Mutating a minibinder against a MerR-type helix-turn-helix domain

The surface covered by the binder was made of short helical stretches and neighbouring loops, with several arginines, a tryptophan and the methionine that begins the chain. It belonged to an HTH merR-type domain-containing protein from Chloroflexota, and the binder was a helical miniprotein of 71 residues. All structures and binding effects described here were computed, and none was measured.

Target sequence: MPIRINGSIYYRTAEAARIAGVSRSTLLRWVEKGIIEDTPRRDRRGWRLFTEEAVKEIKREASTVEESEQCGRVSGRQ

Starting binder sequence: SMSVKEKILMIIDYLDYNGHPKAADIVERILKEAERKGILTERFFRRLVSSVKRYAKKNGLDIEVLEELEQ

In silico complex, binder last:
């Protein structure tokens, strides 16, 4: 489901979120808040195209958020 | 050509782009359920896209993407 443009691989928002293990709403919120850089590339319809590097950044941010949530829930969670 | 799953992922992105994230959430849950049940067929897709087209028309959205996916 990756999209190839000039030999580079891109993902649209729904697929990028799925690969990174986050919800679409979370990903879009992170982009809106500047936590994840809004991608410089959009397709002809104006839809965001995420690079493989961007997906890795989203994965890293997801792991950071999970670590914070676990620390905040350690007392109540096994 | 695009698979049924790829087409439905585009419908989800279409709804997000047009400012309808709750509708996109619904379609995403429908996709996940259809994948799990093994019913992600062309017939399933055609029923889904028809429903999304009705929603889009009610909300004044451009349906060109949806019509392209039906081909």

At the start, the binder's first helix ran across target Met1, Ala14 and Trp47. Asp16 from that helix joined Asp25 and Glu28 from the second in salt bridges to target Arg24, while the fourth helix reached target Arg45 and Trp47. Each design was made by mutating the current lead, the best binder so far, and was compared with it.

Y17F+A24Y+E28Q weakened predicted binding, and the starting design stayed the lead. Binder Tyr17 had hydrogen-bonded to the backbone of target Arg45 and rested against Gly46 and Trp47. Phenylalanine keeps the ring but lacks the hydroxyl. Glutamine removed the charge that binder Glu28 had offered target Arg24, and tyrosine added bulk where binder Ala24 had only grazed that arginine. The variant could not be placed reliably on the target, and any of these mutations might have been responsible.

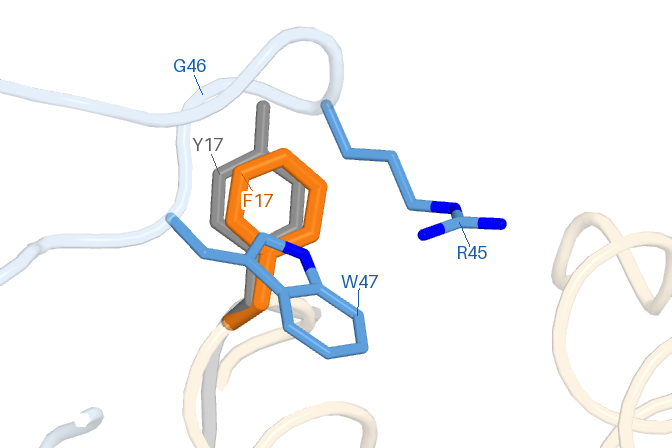
Y17F is shown near target Arg45, Gly46 and Trp47, with the variant laid onto the earlier pose, the old side chain gray, the new one orange and target residues blue. Only one of the repeated predictions is pictured each time, with dashes for its possible hydrogen bonds; a bond that most other predictions lack is treated as absent in the text.

With E6N+D16E+A24V, predicted binding was weaker. Binder Glu6 had lain against target Met1, and binder Asp16 had paired with target Arg24 while touching Leu28. The mutations neutralized the first acid, lengthened the second and put a branched side chain at binder position 24. Keeping a charge does not guarantee keeping a salt bridge, since reach matters too, but no dependable pose emerged to show what had happened.

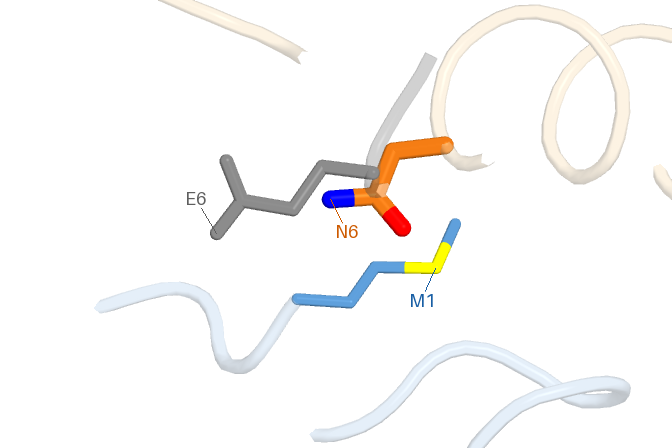
E6N is shown beside target Met1.

Y17V on its own gave weaker predicted binding. Valine has neither the hydroxyl that had reached the backbone of target Arg45 nor the broad ring that had met Gly46 and Trp47. The binding arrangement became uncertain, which suggested that the tyrosine helped seat the binder against this loop.

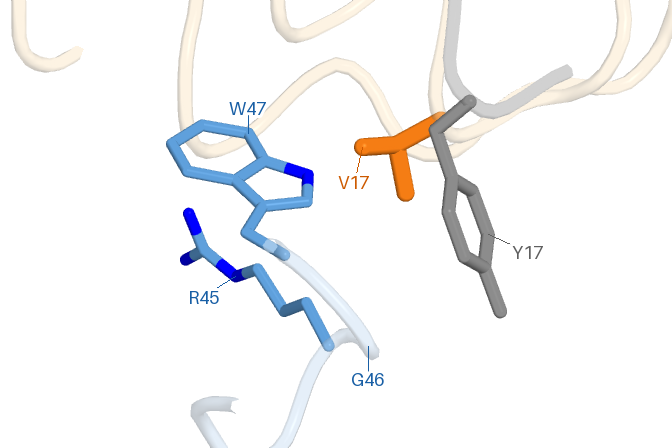
Y17V is shown with target Arg45, Gly46 and Trp47.

E6D made predicted binding much stronger, and this design became the current lead. Binder Glu6, in the first helix, had simply rested against target Met1. Aspartate, shorter by one methylene, kept that contact and added a hydrogen bond to the Met1 backbone. The shorter acid may have fitted the start of the target chain better, enough to outweigh lying near the like charge of target Glu15.

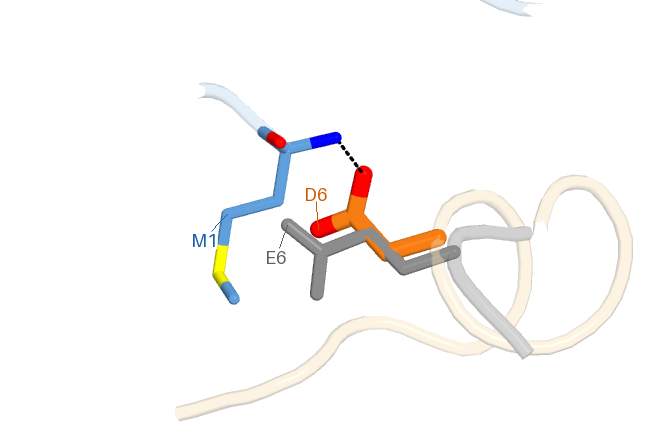
E6D is shown beside target Met1.

For L9V+Y17L+E35L, predicted binding was much weaker. In the current lead, binder Leu9 touched target Ala14, Tyr17 held the loop around target Arg45, and Glu35 in the second helix formed a salt bridge with target Arg18. The mutations shortened a nonpolar side chain and removed both a hydroxyl-bearing ring and a charge. With no trustworthy pose, their effects could not be separated.

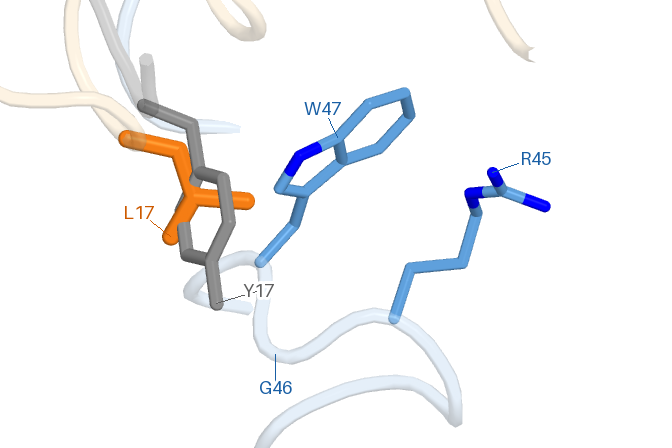
Y17L is shown with target Arg45, Gly46 and Trp47.

E35Q left predicted binding much weaker. Glutamine is about the size of glutamate but neutral, and the salt bridge to target Arg18 gave way to no lasting contact at all. Binder Leu9 and Ile12 also came off target Ala14, and a new salt bridge from binder Glu68 to target Arg44 did not compensate. The charge at position 35 therefore seemed to help hold the neighbouring helix in place as well.

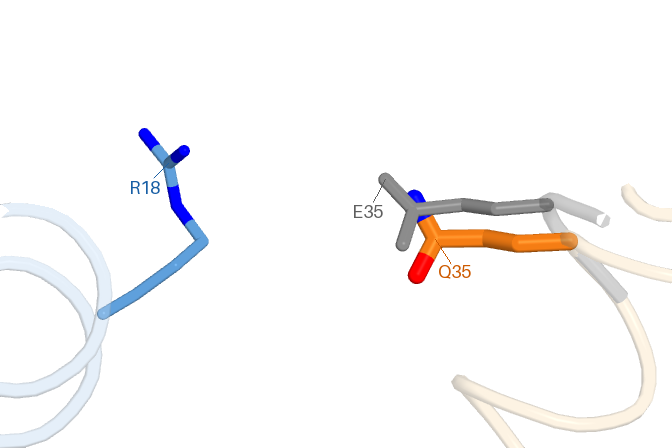
E35Q is shown with target Arg18.

After M2V+Y17E+D25A, predicted binding was far weaker. Binder Met2, in the opening loop, had touched target Met1, and binder Asp25 had been paired with target Arg24. Valine shortened the former, alanine removed the latter's charge, and glutamate replaced the Tyr17 ring beside target Trp47. An added acid might seem suited to an arginine-rich loop, but this combination yielded no credible complex.

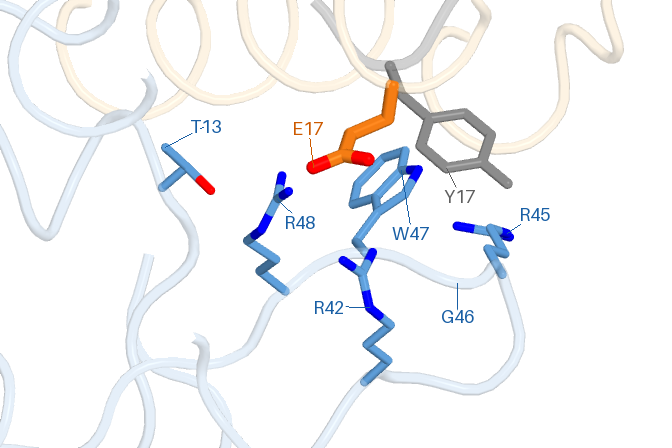
Y17E is shown among target Thr13, Arg42, Arg45, Gly46, Trp47 and Arg48.

I12W weakened predicted binding sharply. Binder Ile12, on the first helix, had fitted against target Ala14 and Arg24. Tryptophan's rigid double ring was probably too large for that space, although the variant's placement was too uncertain to demonstrate a clash.

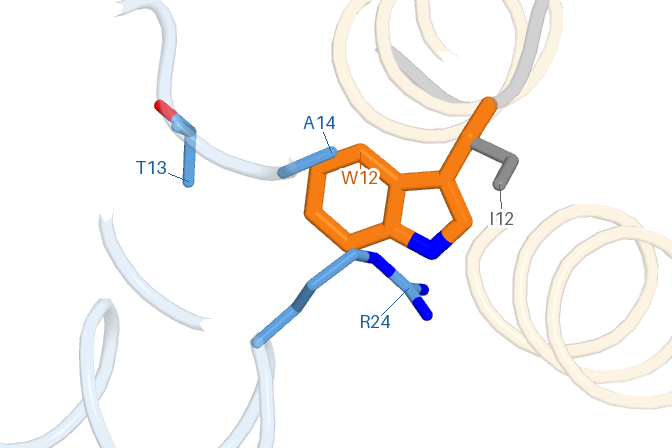
I12W is shown near target Thr13, Ala14 and Arg24, with the variant laid onto the earlier pose.

With L31Q, predicted binding became much weaker. Binder Leu31, in the second helix, had only brushed target Arg18, and glutamine made no persistent contact. The notable losses lay elsewhere, as binder Met2 left target Met1 and binder Leu9 and Ile12 left target Ala14. The leucine may have supported the packing of the binder's own helices, a role that its slight contact with the target would not reveal.

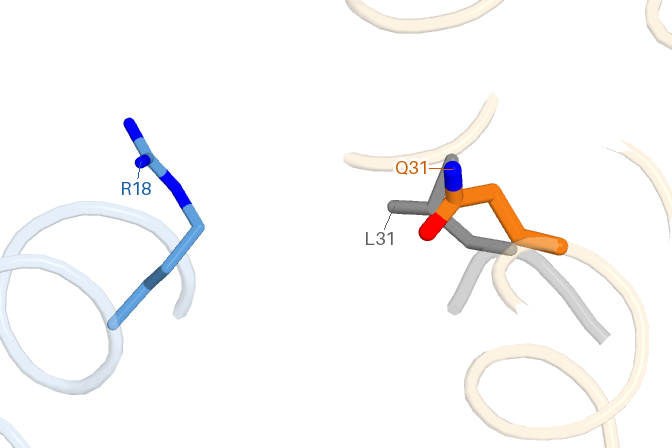
L31Q is shown with target Arg18.

P21G+V49I+I63T strengthened predicted binding, and all three mutations were carried forward. Binder Pro21, at the start of the second helix, had scarcely met target Arg24, whereas glycine hydrogen-bonded to it through the backbone. Replacing the proline ring may have let the main chain approach the arginine. Binder positions 49, in the third helix, and 63, in a loop, had no regular target contact before or after. They could still have affected the fold, so the gain could not be assigned to the glycine alone.

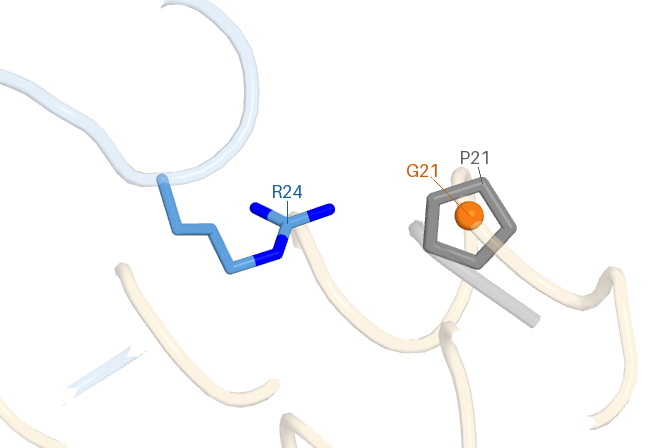
P21G is shown beside target Arg24.

V65F resulted in much weaker predicted binding. In the binder's fourth helix, phenylalanine touched target Arg45 and Trp47 just as valine had. However, binder Met10 lost its contact with target Trp47, Asp16 with target Leu28, and Glu28 its packing against target Arg24. The larger ring plausibly acted as a wedge, keeping its own partners while displacing other parts of the interface.

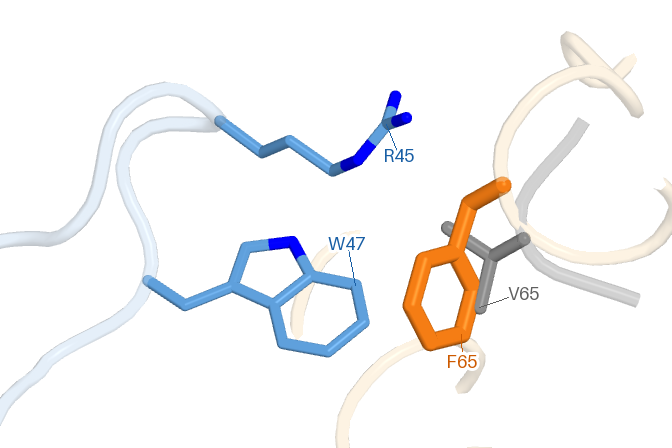
V65F is shown with target Arg45 and Trp47.

For E28Q alone, predicted binding was far weaker. Binder Glu28 had lain against target Arg24, forming a salt bridge with it and a hydrogen bond to its backbone. Glutamine still touched and hydrogen-bonded to the arginine, but the ionic pairing was gone. Binder Leu9 also lost contact with target Ala14 and Glu15, and binder Asp16 no longer packed against Arg24. A neutral hydrogen bond was apparently a poor substitute for the charge.

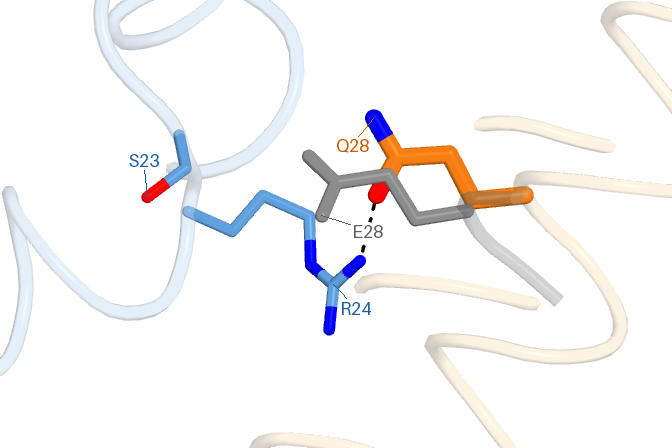
E28Q is shown with target Ser23 and Arg24.

I12Q gave stronger predicted binding and became the current lead. Glutamine touched target Ala14 and Arg24, as isoleucine had, and binder Lys5 gained packing against target Arg18. These contacts explained the gain only in part. A slender, flexible, polar side chain may have suited a gap bordered by arginine better than branched isoleucine or bulky tryptophan.

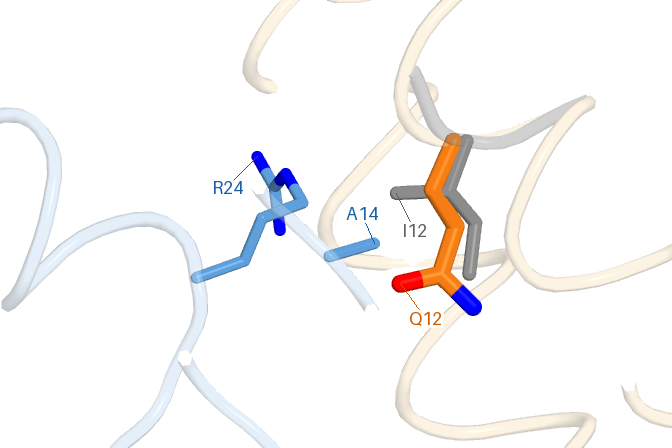
I12Q is shown with target Ala14 and Arg24.

D6R weakened predicted binding. Arginine kept both the packing against target Met1 and the hydrogen bond to its backbone, and it removed the like-charge pairing with target Glu15. Yet binder Met2 lost touch with target Met1, and binder Lys5 and Leu9 with target Arg18. The backbone hydrogen bond was thus not the whole story. Since aspartate outperformed both glutamate and arginine, a short side chain probably let this end of the helix sit better.

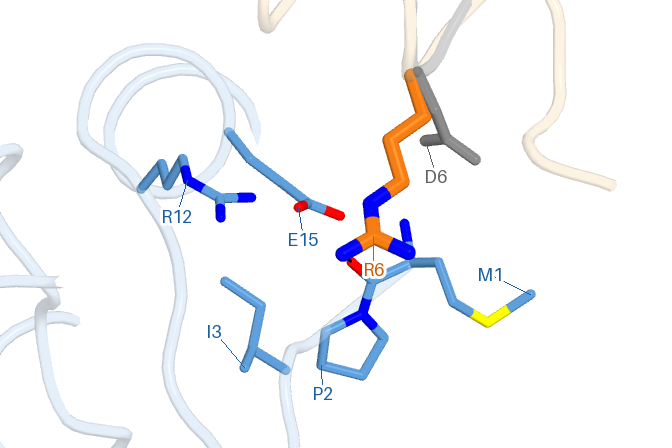
D6R is shown among target Met1, Pro2, Ile3, Arg12 and Glu15.

With M2I+D13T+E28L, predicted binding was much weaker. Binder Asp13, in the first helix, had hydrogen-bonded to the backbone of target Ala14 while touching Ala14 and Trp47. Threonine removed its carboxylate, leucine removed the acid from binder position 28 beside target Ser23 and Arg24, and isoleucine altered the residue that had met target Met1. No convincing pose remained. Losing the Glu28 charge had already been costly on its own, but the share of each mutation was unknown.

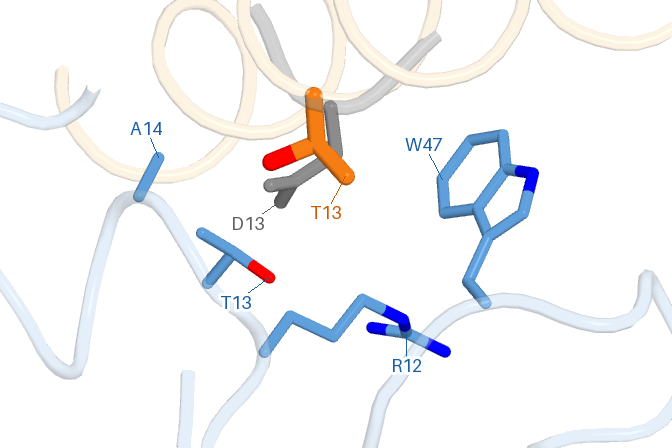
D13T is shown near target Arg12, Thr13, Ala14 and Trp47, with the variant laid onto the earlier pose.

D13Q made predicted binding far weaker. The longer, neutral glutamine stayed against target Trp47 but gave up Ala14, instead touching Arg12 and hydrogen-bonding to the backbone of Arg48. Binder Met2 parted from target Met1, and binder Lys5 and Leu9 from target Arg18. A short carboxylate is well suited to accepting a backbone hydrogen bond near the start of a helix, where Ala14 sat, and that bond may have fixed the binder's alignment.

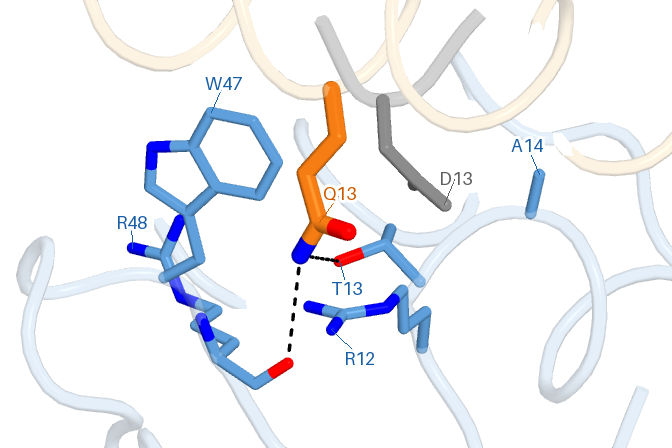
D13Q is shown with target Arg12, Thr13, Ala14, Trp47 and Arg48.

E28Y produced much weaker predicted binding. Binder Glu28 had packed against target Ser23 and Arg24 and held the arginine by both a salt bridge and a backbone hydrogen bond. Aromatic rings can stack on arginine, but this variant found no well-defined position on the target. Together with the glutamine result, this pointed to a need for negative charge here.

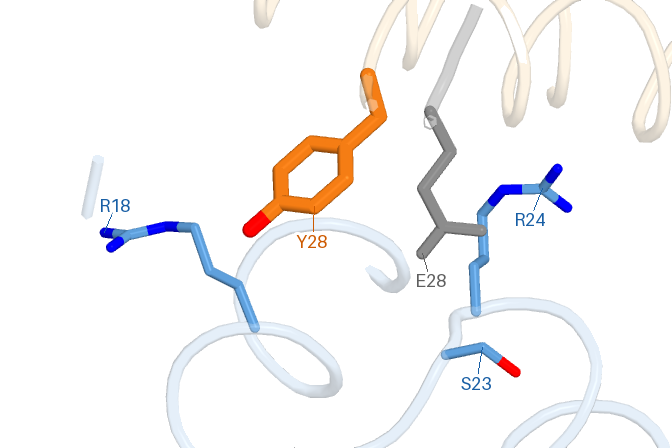
E28Y is shown with target Arg18, Ser23 and Arg24.

The best design overall carried E6D+I12Q+P21G+V49I+I63T. Its predicted binding was much stronger than that of the starting design, and its interface was modelled with confidence.

Final binder sequence: SMSVKDKILMIQDYLDYNGHGKAADIVERILKEAERKGILTERFFRRLISSVKRYAKKNGLDTEVLEELEQ

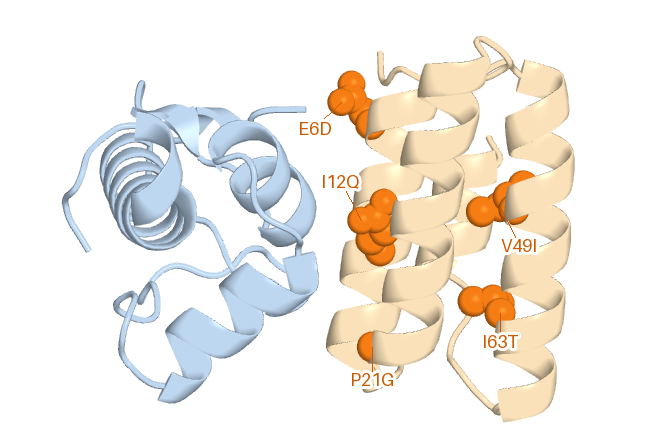
The final complex is shown with the target pale blue, the binder pale orange and the side chains that differ from the start as orange spheres.

On this target, the predictions favored acids placed to meet the arginines: binder Glu28 at target Arg24 and binder Glu35 at target Arg18. Binder Asp16 and Asp25 also paired with Arg24, and Glu68 with target Arg44 and Arg45, though none of these was mutated alone. The predictions also favored precise bonds to the target backbone, with short aspartates at binder positions 6 and 13 reaching Met1 and Ala14, and tyrosine at 17 reaching Arg45. Glycine at 21 added a bond to target Arg24, but its benefit was seen only alongside other mutations.

Elsewhere, they favored modest side chains, with glutamine at binder position 12, leucine at 31, and valine at 65 joining Met10, Tyr14 and Tyr17 around target Trp47. The changes they argued against were neutralizing Asp13, Glu28 or Glu35, lengthening Asp6, giving up the Tyr17 side chain, making position 31 polar, and putting large aromatic rings at positions 12, 28 or 65.